Substitutions in an antibody Fv designed against a DUF421 domain-containing protein

The target is a DUF421 domain-containing protein from Paenibacillaceae.

Target sequence (residues unprefixed): MSETIVKLSQNNALMVEQLRQKGLSDEQIVNDAIARTLPVDDSMFEFDYNELSNFVEQELSTLQSALRDGYQIKYNTIRGIRCWILIVFEQDPVLVFDAGKEAVYATLNKTQQQQLQQVLSHGWQLSVLNEETGEIVIKPIG

Starting Fv (heavy chain H: and light chain L:, each numbered sequentially): VH: QVQLQQSGAELMKPGASVKISCKATGYTYLTNAMEWVKQRPGHGLEWIGEISFSFKLPNYNEKFKGKATFTADTSSNTAYMQLSSLTSEDSAVYYCARPFLRGLYSFYYWGQGTSVTVSS VL: DIKMTQSPSSMYASLGERVTITCKASQDIDDFLSWFQQKPGKSPKTLIYRASTLLDGVPSRFSGSGSGQDYSLTISSLEYEDMGIYYCLQDDLTPFTFGSGTKLEIK

The predicted pose of the binder on its target:
């Protein structure tokens, strides 16, 4: 039976990626989440890492699998997709958040597109607007 | 400290056009948009729309489509709003405001305002 | 469009009084709610975002509360410098919309 990629909530995924950007190793993230010694987030995101520690109390193996093998985000919002791209790729994408017209515009190379495609929730579709420039758009399916 | 410096007050004739600038200084990297807001005396605040500096993608409040046109110059970190076919109803103070991200949420720094007066 | 119903439209209060201003959204706005203060002749100044998060440098007598559709700004002990007009803004969905404002005066 093949191993499936685990799913993280959007907030847990964002917190994990911000901790990685702060320079914590995956082992440090796990150990400090268990010990409830994750740092206070002084970034512009102001995450409450107690939420990640609460998750670990019930779902340690899920976090370990996500860090080791990757993850998919369970339910994205347009602003959560923005934040993920900003944290992981250090690019502030362009949002359209008019109801019924939601979209995220970014410029991503092929490796970055593959990374984003792996984590992106099933309800969101990535389309390439220009292969040479790497311009892409992400929209809700349906 | 982020500062938004707007162009000076304008006295305009009916039917003319005016272009207002808003330059961000002290800016750190992480916002991509500029908001535009209208305030008429006694009428509160109305969102006109926004433009991104990346993609130069405007999004207009339907009420202001055809009235306002947004442009941006990424190299100078300056946004512009042009108001066309001016009438007395366009007499107002116009603000730019810039969102700064905190997680999924934004807070706004505001420019000092640009007064536009359309003479009769 | 999301309608923001702000009340009261104006009020008089004494120094040291507790003041509460409310905004009701026509739908759930998921804490995408900011409060601004505008003093005469000045641009708006952000006090609170995310319904309850105080911006750095804003006096601790200001607080925000609420969720969903119902939000409040509270001044725990009114000071002379707090006179002005207060606005809420929803930035959940475009078009972004403001409350009609609350003029706060000392009696």
């Amino acid at each position: 039976m093949s191993e499936t990629i685990v799913k993280l909530s959007q907030n847990n995924a964002l917190m994990v990626e911000q901790l990685r950007q702060k320079g914590l190793s995956d082992e440090q993230i796990v150990n400090d989440a268990i010990a409830r010694t994750l740092p206070v987030d002084d970034s512009m995101f102001e995450f409450d890492y107690n939420e990640l520690s609460n998750f670990v109390e019930q779902e340690l193996s899920t976090l370990q699998s996500a860090l080791r093998d990757g993850y998919q985000i369970k339910y994205n919002t347009i602003r959560g997709i923005r934040c993920w791209i900003l944290i992981v790729f250090e690019q502030d994408p362009v949002l359209v958040f008019d109801a019924g017209k939601e979209a995220v515009y970014a410029t991503l190379n092929k490796t970055q597109q593959q990374q984003l495609q792996q984590v992106l929730s099933h309800g969101w579709q990535l389309s390439v607007l220009n292969e040479e420039t790497g311009e892409i758009v992400i929209k809700p399916i349906g | 400290q982020v500062q938004l410096q707007q162009s000076g007050a304008e006295l305009m004739k009916p039917g003319a056009s005016v272009k207002i600038s808003c330059k961000a200084t002290g800016y750190t990297y992480l916002t991509n948009a500029m908001e535009w807001v209208k305030q008429r005396p006694g009428h509160g605040l109305e969102w006109i729309g926004e433009i991104s500096f990346s993609f130069k993608l405007p999004n207009y409040n339907e009420k202001f489509k055809g009235k306002a046109t947004f442009t941006a110059d990424t190299s100078s970190n300056t946004a512009y709003m042009q108001l066309s076919s001016l009438t007395s109803e366009d007499s107002a103070v116009y603000y730019c405001a810039r969102p700064f991200l905190r997680g999924l949420y934004s807070f706004y720094y505001w420019g000092q305002g640009t007064s536009v007066t359309v003479s009769s | 469009d999301i309608k923001m119903t702000q009340s009261p439209s104006s009020m008089y209060a004494s120094l040291g009084e507790r003041v509460t201003i409310t905004c009701k959204a026509s739908q759930d706005i998921d804490d995408f709610l900011s409060w601004f203060q505008q003093k005469p002749g000045k641009s708006p100044k952000t006090l609170i975002y995310r319904a309850s998060t105080l911006l750095d440098g804003v006096p601790s007598r200001f607080s925000g509360s609420g969720s969903g559709q119902d939000y409040s700004l509270t001044i725990s002990s009114l000071e002379y410098e707090d006179m002005g007009i207060y606005y809420c803004l929803q930035d959940d969905l475009t078009p972004f919309t403001f409350g009609s404002g609350t003029k706060l005066e000392i009696k």

All structures, and every gain, loss or tie described here, are computed rather than measured.

1. When H:Ser52Asp, H:Leu57Phe and H:Gly103Asn are applied, predicted binding weakens greatly. Originally, H:Ser52 and H:Leu57 in CDR-H2 rest on the strand residues Val94 and Tyr105, while H:Gly103 in CDR-H3 forms a backbone-to-backbone hydrogen bond with Met44. The variant cannot be placed reliably on the target, and no single substitution can be blamed.

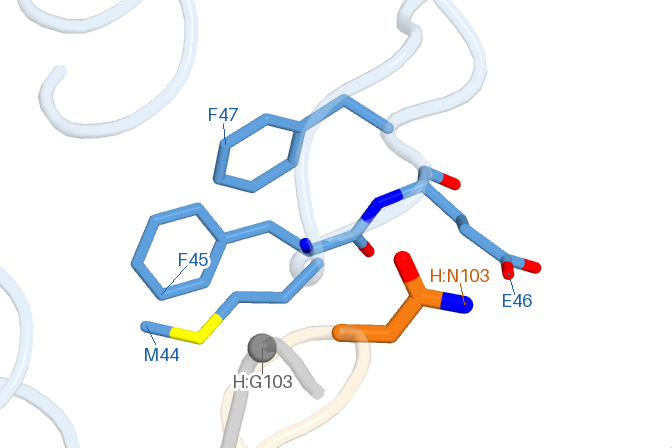
H:Gly103Asn near Met44, Phe45 and Glu46, with the old side chain gray, the new one orange and target residues blue. Here and below, any dashes link polar atoms that lie close in one sampled model; the text goes by what most predictions agree on, which may be fewer bonds.

2. The variant with H:Gly103Ile, L:Asp92Gly and L:Phe96Gln is predicted to bind far worse, and its position is uncertain. In CDR-L3, glycine cannot supply the salt bridge from L:Asp92 to Arg79, and polar glutamine replaces a ring lying against Phe97. Either change, or added bulk at H:103, could contribute.

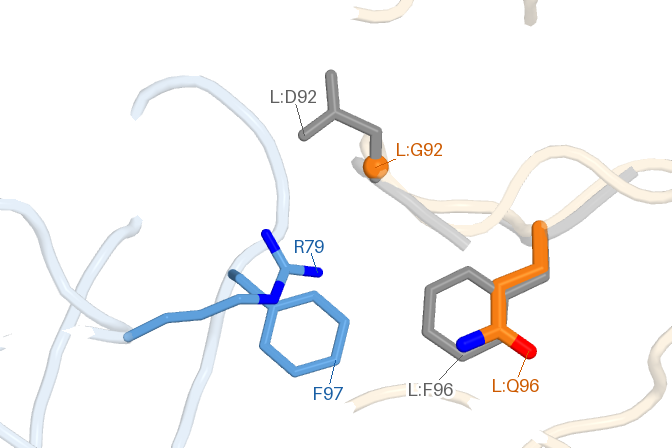
L:Asp92Gly and L:Phe96Gln near Arg79 and Phe97, with the variant overlaid on the earlier pose.

3. With H:Leu57Met in the binder, predicted affinity rises. Both side chains pack against Tyr105, so the gain comes without a new partner. Flexible, unbranched methionine may fit the aromatic ring more comfortably. This variant becomes the working design.

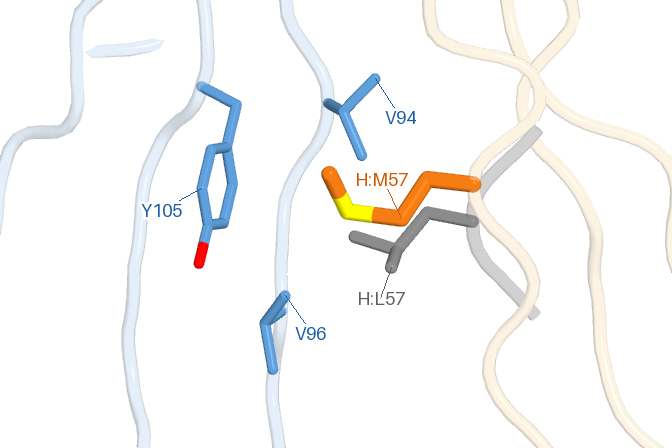
H:Leu57Met beside Val94, Val96 and Tyr105.

4. The model estimates that H:Asn32Asp, H:Ser52Gly and L:Phe32Met together diminish binding sharply, leaving no dependable pose. In the working design, H:Asn32 in CDR-H1 hydrogen-bonds with the target's Asp92, H:Ser52 touches Val94, and L:Phe32 in CDR-L1 lies against Arg79. Repulsion between two aspartates is one plausible cause, though it is not isolated.

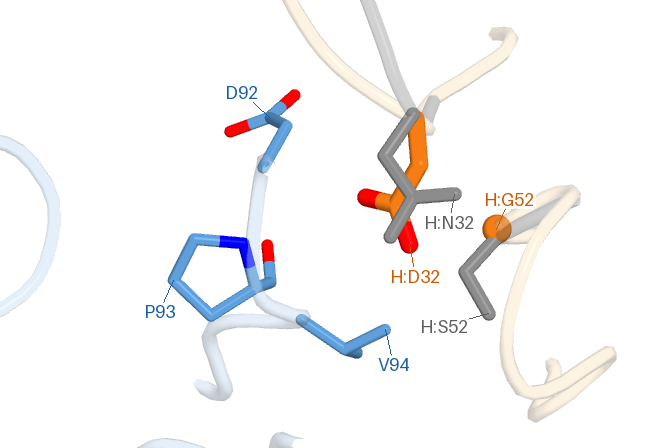
H:Asn32Asp and H:Ser52Gly near Asp92, Pro93 and Val94, superimposed on the earlier pose.

5. When H:Leu30Pro is applied, binding is expected to weaken. Neither residue at this CDR-H1 position touches the target consistently, so contacts do not explain the loss. Proline restricts the backbone and might disturb the loop carrying H:Asn32.

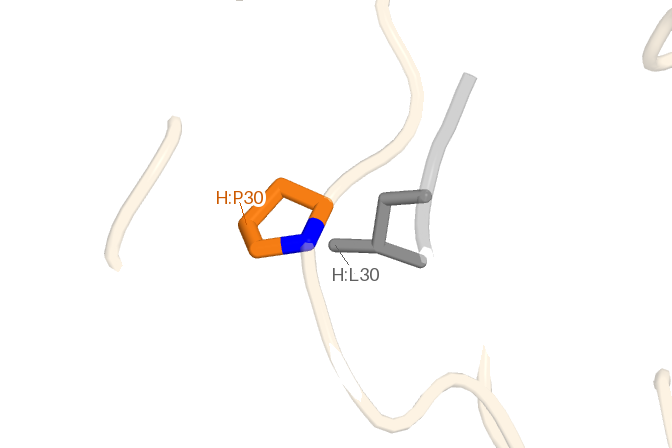
H:Leu30Pro, with the old binder overlaid on the new pose and no target residue close enough to draw.

6. The H:Arg102Tyr variant binds far worse in the prediction. The CDR-H3 arginine packs against Met44 and Glu46 and forms a salt bridge with the latter, whereas neutral tyrosine keeps only the packing on Glu46. The pose also shifts, separating H:Leu101 from Arg82 and H:Leu104 from Arg79 and breaking the bridge between L:Asp92 and Arg79. The charge pair may therefore help position the wider interface.

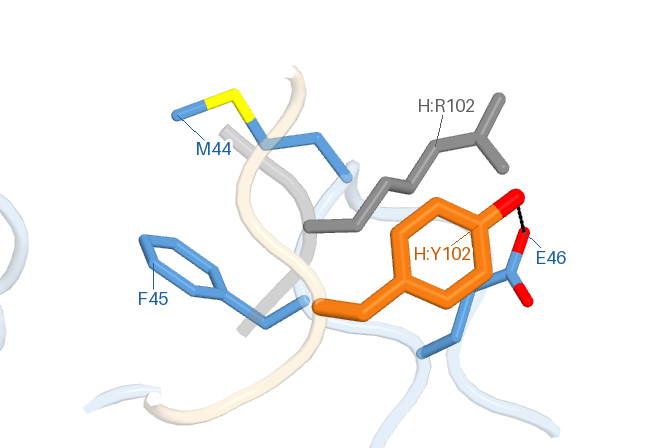
H:Arg102Tyr beside Met44, Phe45 and Glu46.

7. With H:Leu101Ile, H:Gly103His and L:Phe32Ile in the binder, predicted affinity falls steeply. The original residues meet Arg82, the Met44 backbone and Arg79, respectively, but the new contacts cannot be established. This is the third replacement of H:Gly103 to accompany an unreliable pose. There may be little room for a side chain here, although other substitutions are present each time.

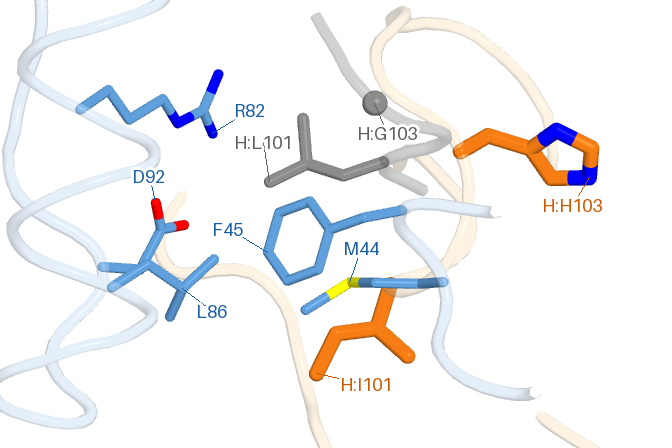
H:Gly103His and H:Leu101Ile near Met44, Arg82 and Leu86, laid over the earlier pose.

8. The model estimates that H:Asn32Ser reduces binding. The residue's own backbone still hydrogen-bonds to the target's Asp92, but the bond from its side chain to the Asp92 backbone disappears. Serine is probably too short to stand in for the asparagine amide.

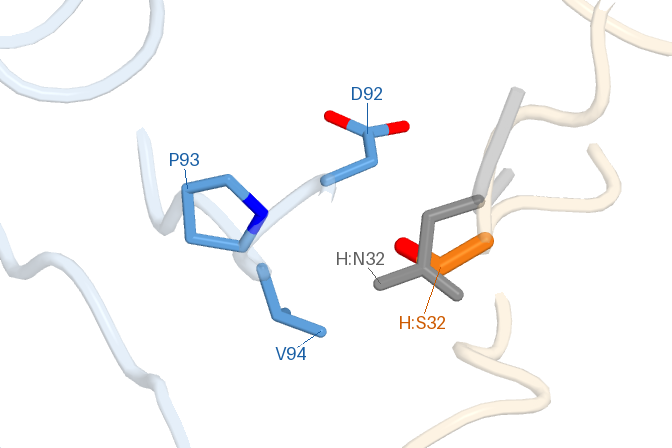
H:Asn32Ser beside Asp92, Pro93 and Val94.

9. When H:Glu50Asp, L:Asp92Ser and L:Thr94Glu are applied, binding should weaken greatly by the model's estimate, and no clear pose emerges. H:Glu50 in CDR-H2 only grazes Leu95 and Phe97. The light-chain changes look more disruptive: serine removes the charge paired with Arg79, and glutamate puts an acid where threonine packs on Phe97 and hydrogen-bonds to the acidic Asp98. Their separate effects are unknown.

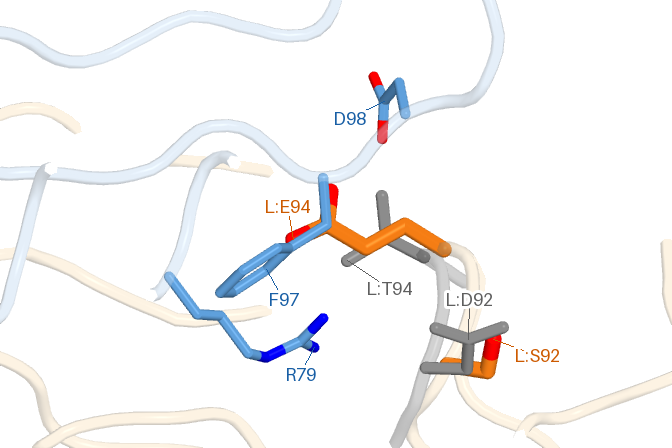
L:Thr94Glu and L:Asp92Ser near Arg79, Phe97 and Asp98, overlaid on the earlier pose.

10. The H:Leu104Tyr variant is predicted to bind less well. This CDR-H3 leucine sits against Arg79 and Cys83, a helical turn apart, while tyrosine retains only Arg79. A new contact between H:Leu101 and Leu86 does not make up the difference. The longer, rigid ring seems to suit this helix surface less well.

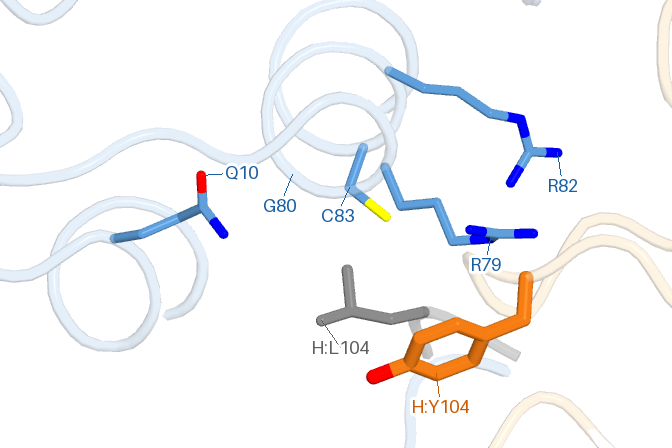
H:Leu104Tyr beside Arg79, Arg82 and Cys83.

11. With H:Leu101Ile, H:Phe107Tyr and L:Leu93Tyr in the binder, predicted affinity increases. H:Ile101 keeps Arg82 and also packs against Met44. In CDR-L3, L:Tyr93 rests on Ala99 and Glu102, where leucine only brushes Phe97 and Ala99. H:107, in CDR-H3, has no persistent target contact as either residue. Fuller packing may explain the gain, but the credit cannot be divided. All three substitutions enter the working design.

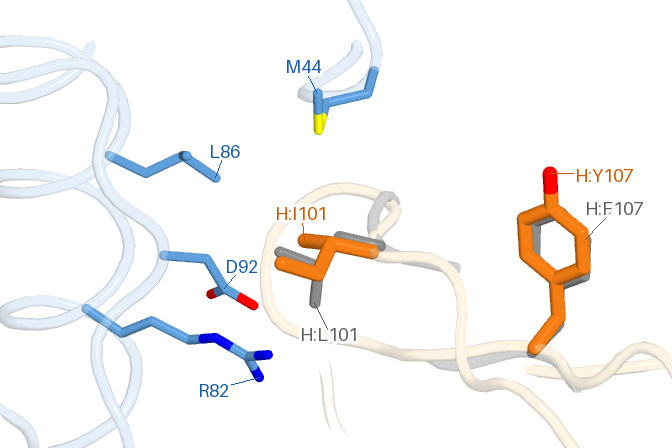
H:Leu101Ile and H:Phe107Tyr, shown with Met44, Arg82 and Leu86.

12. The model estimates that H:Tyr29Asn, H:Ser52Asn and L:Asp92Thr together cut binding severely, leaving the arrangement of the complex in doubt. The substitutions remove a CDR-H1 ring that packs on the target's Asp92, enlarge the residue against Val94, and eliminate the charge facing Arg79. Any of these might matter.

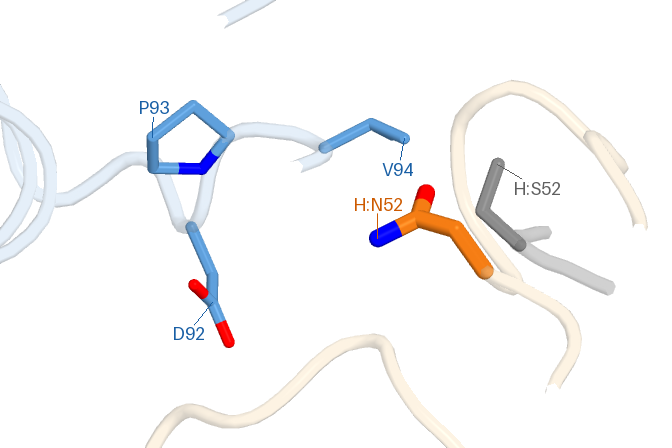
H:Ser52Asn near Asp92, Pro93 and Val94.

13. When H:Phe55Leu, H:Arg102Lys and L:Tyr93Arg are applied, predicted binding becomes much weaker. In CDR-H2, H:Phe55 spans Val94, Tyr105, Ala106 and Glu135, while leucine reaches only the first two. Lysine preserves the arginine's contacts, including the Glu46 salt bridge. L:Arg93 trades its packing for a hydrogen bond to the Phe97 backbone and a salt bridge with Glu102. Reduced coverage of the strands is a plausible cause, though not separately tested.

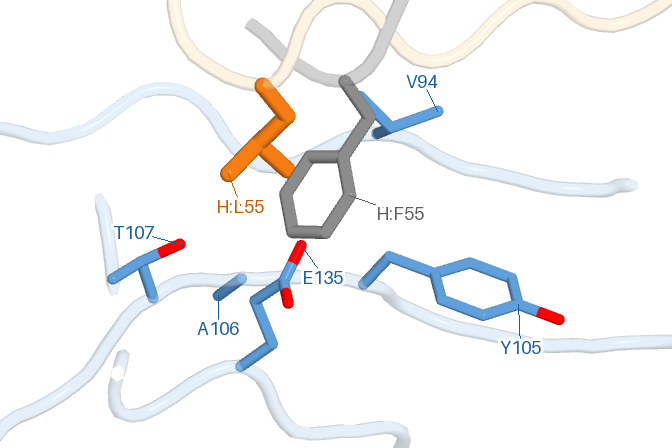
H:Phe55Leu beside Val94, Tyr105, Ala106 and Glu135.

14. The H:Arg102Tyr variant, now built on the updated working design, is again predicted to bind worse, though less drastically. Tyrosine packs against Glu46 and hydrogen-bonds to it, but the salt bridge is gone, and both this residue and H:Ile101 lose Met44. A neutral hydrogen bond appears to be an incomplete replacement.

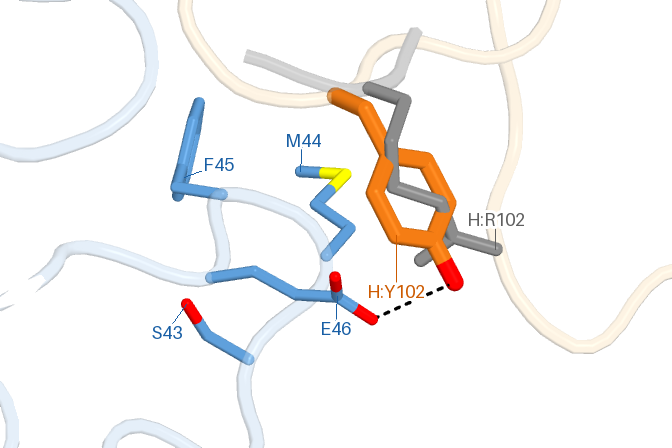
H:Arg102Tyr next to Ser43, Met44, Phe45 and Glu46.

15. With L:Phe96Leu in the binder, predicted affinity improves. Leucine packs against Phe97 as phenylalanine does, and elsewhere H:Arg102 stops packing on Glu46 while retaining its salt bridge. These contacts do not account for the gain, although a smaller hydrophobic side chain may fit more easily. The substitution is carried forward.

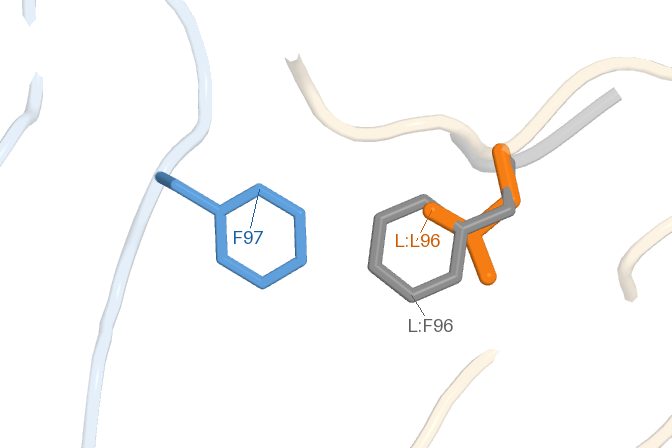
L:Phe96Leu beside Phe97.

16. The model estimates that H:Asn32Phe, H:Ile101Leu and L:Tyr93Gln together diminish binding greatly. H:Phe32 keeps only its backbone hydrogen bond to the target's Asp92, H:Leu101 exchanges Met44 for Phe45 while holding Arg82, and L:Gln93 merely skims Phe97 and Ala99. H:Leu104 loses Cys83, and L:Thr94 gives up hydrogen bonds to the Phe97 and Asp98 backbones while gaining one to the Asp98 side chain. Loss of the asparagine amide may contribute, as variant 8 suggests.

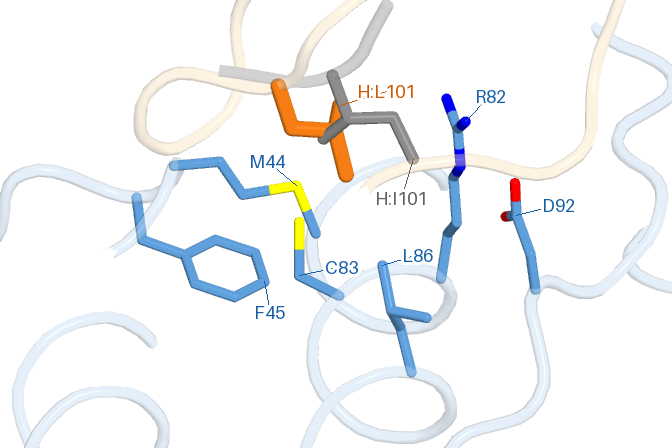
H:Ile101Leu among Met44, Phe45, Arg82 and Cys83.

17. When L:Tyr93Leu is applied, predicted binding stays about the same. Both residues pack against Ala99, suggesting that the ring is dispensable here. Elsewhere, L:Thr94 gains a hydrogen bond to Asp98 and H:Leu104 loses Cys83. The working design keeps tyrosine.

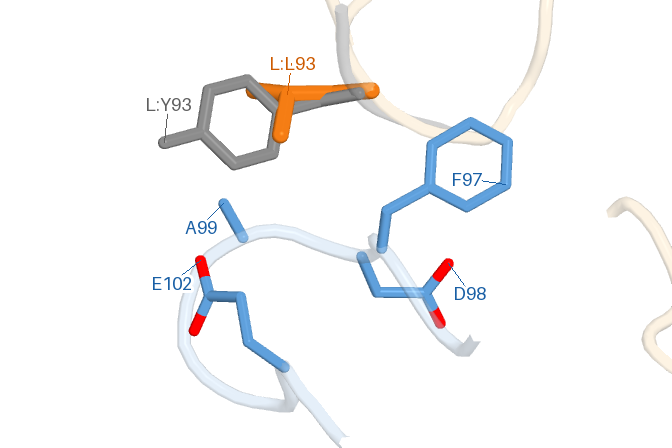
L:Tyr93Leu beside Phe97, Asp98, Ala99 and Glu102.

The best design overall is variant 15, carrying H:Leu57Met, H:Leu101Ile, H:Phe107Tyr, L:Leu93Tyr and L:Phe96Leu. It is predicted to bind far better than the starting Fv, with a confidently modelled interface.

Final sequence: VH: QVQLQQSGAELMKPGASVKISCKATGYTYLTNAMEWVKQRPGHGLEWIGEISFSFKMPNYNEKFKGKATFTADTSSNTAYMQLSSLTSEDSAVYYCARPFIRGLYSYYYWGQGTSVTVSS VL: DIKMTQSPSSMYASLGERVTITCKASQDIDDFLSWFQQKPGKSPKTLIYRASTLLDGVPSRFSGSGSGQDYSLTISSLEYEDMGIYYCLQDDYTPLTFGSGTKLEIK

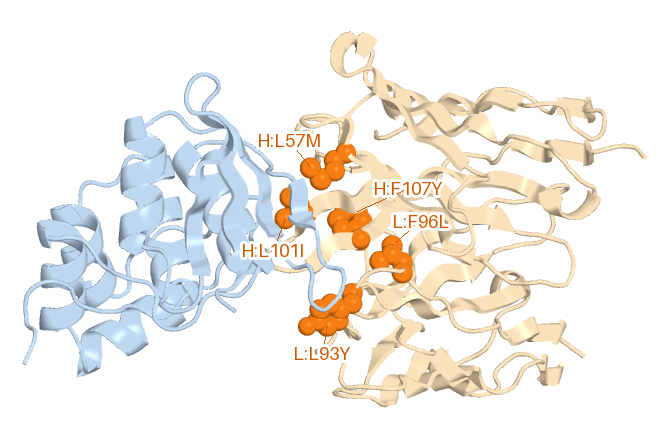
The final complex, with the target pale blue, the binder pale orange and side chains that differ from the start as orange spheres.

Against this target, the predictions favor preserving the polar anchors while refining the hydrophobic packing around them. Single substitutions support a positive charge at H:102 opposite Glu46, asparagine at H:32 against the target's Asp92, leucine at H:104 on Arg79 and Cys83, methionine at H:57 on Tyr105, and leucine at L:96 on Phe97. Combined variants suggest, less firmly, an acid at L:92 and a ring at L:32 for Arg79, phenylalanine at H:55 across the strands, isoleucine at H:101 between Met44 and Arg82, and threonine at L:94 along Phe97 and Asp98. They also favor keeping H:Ser52 and H:Gly103, while L:93 accepts either tyrosine or leucine against Ala99. The predictions disfavor tyrosine at H:102 or H:104, serine at H:32, proline at H:30, and combinations that remove polar anchors or place acids against the target's own aspartates.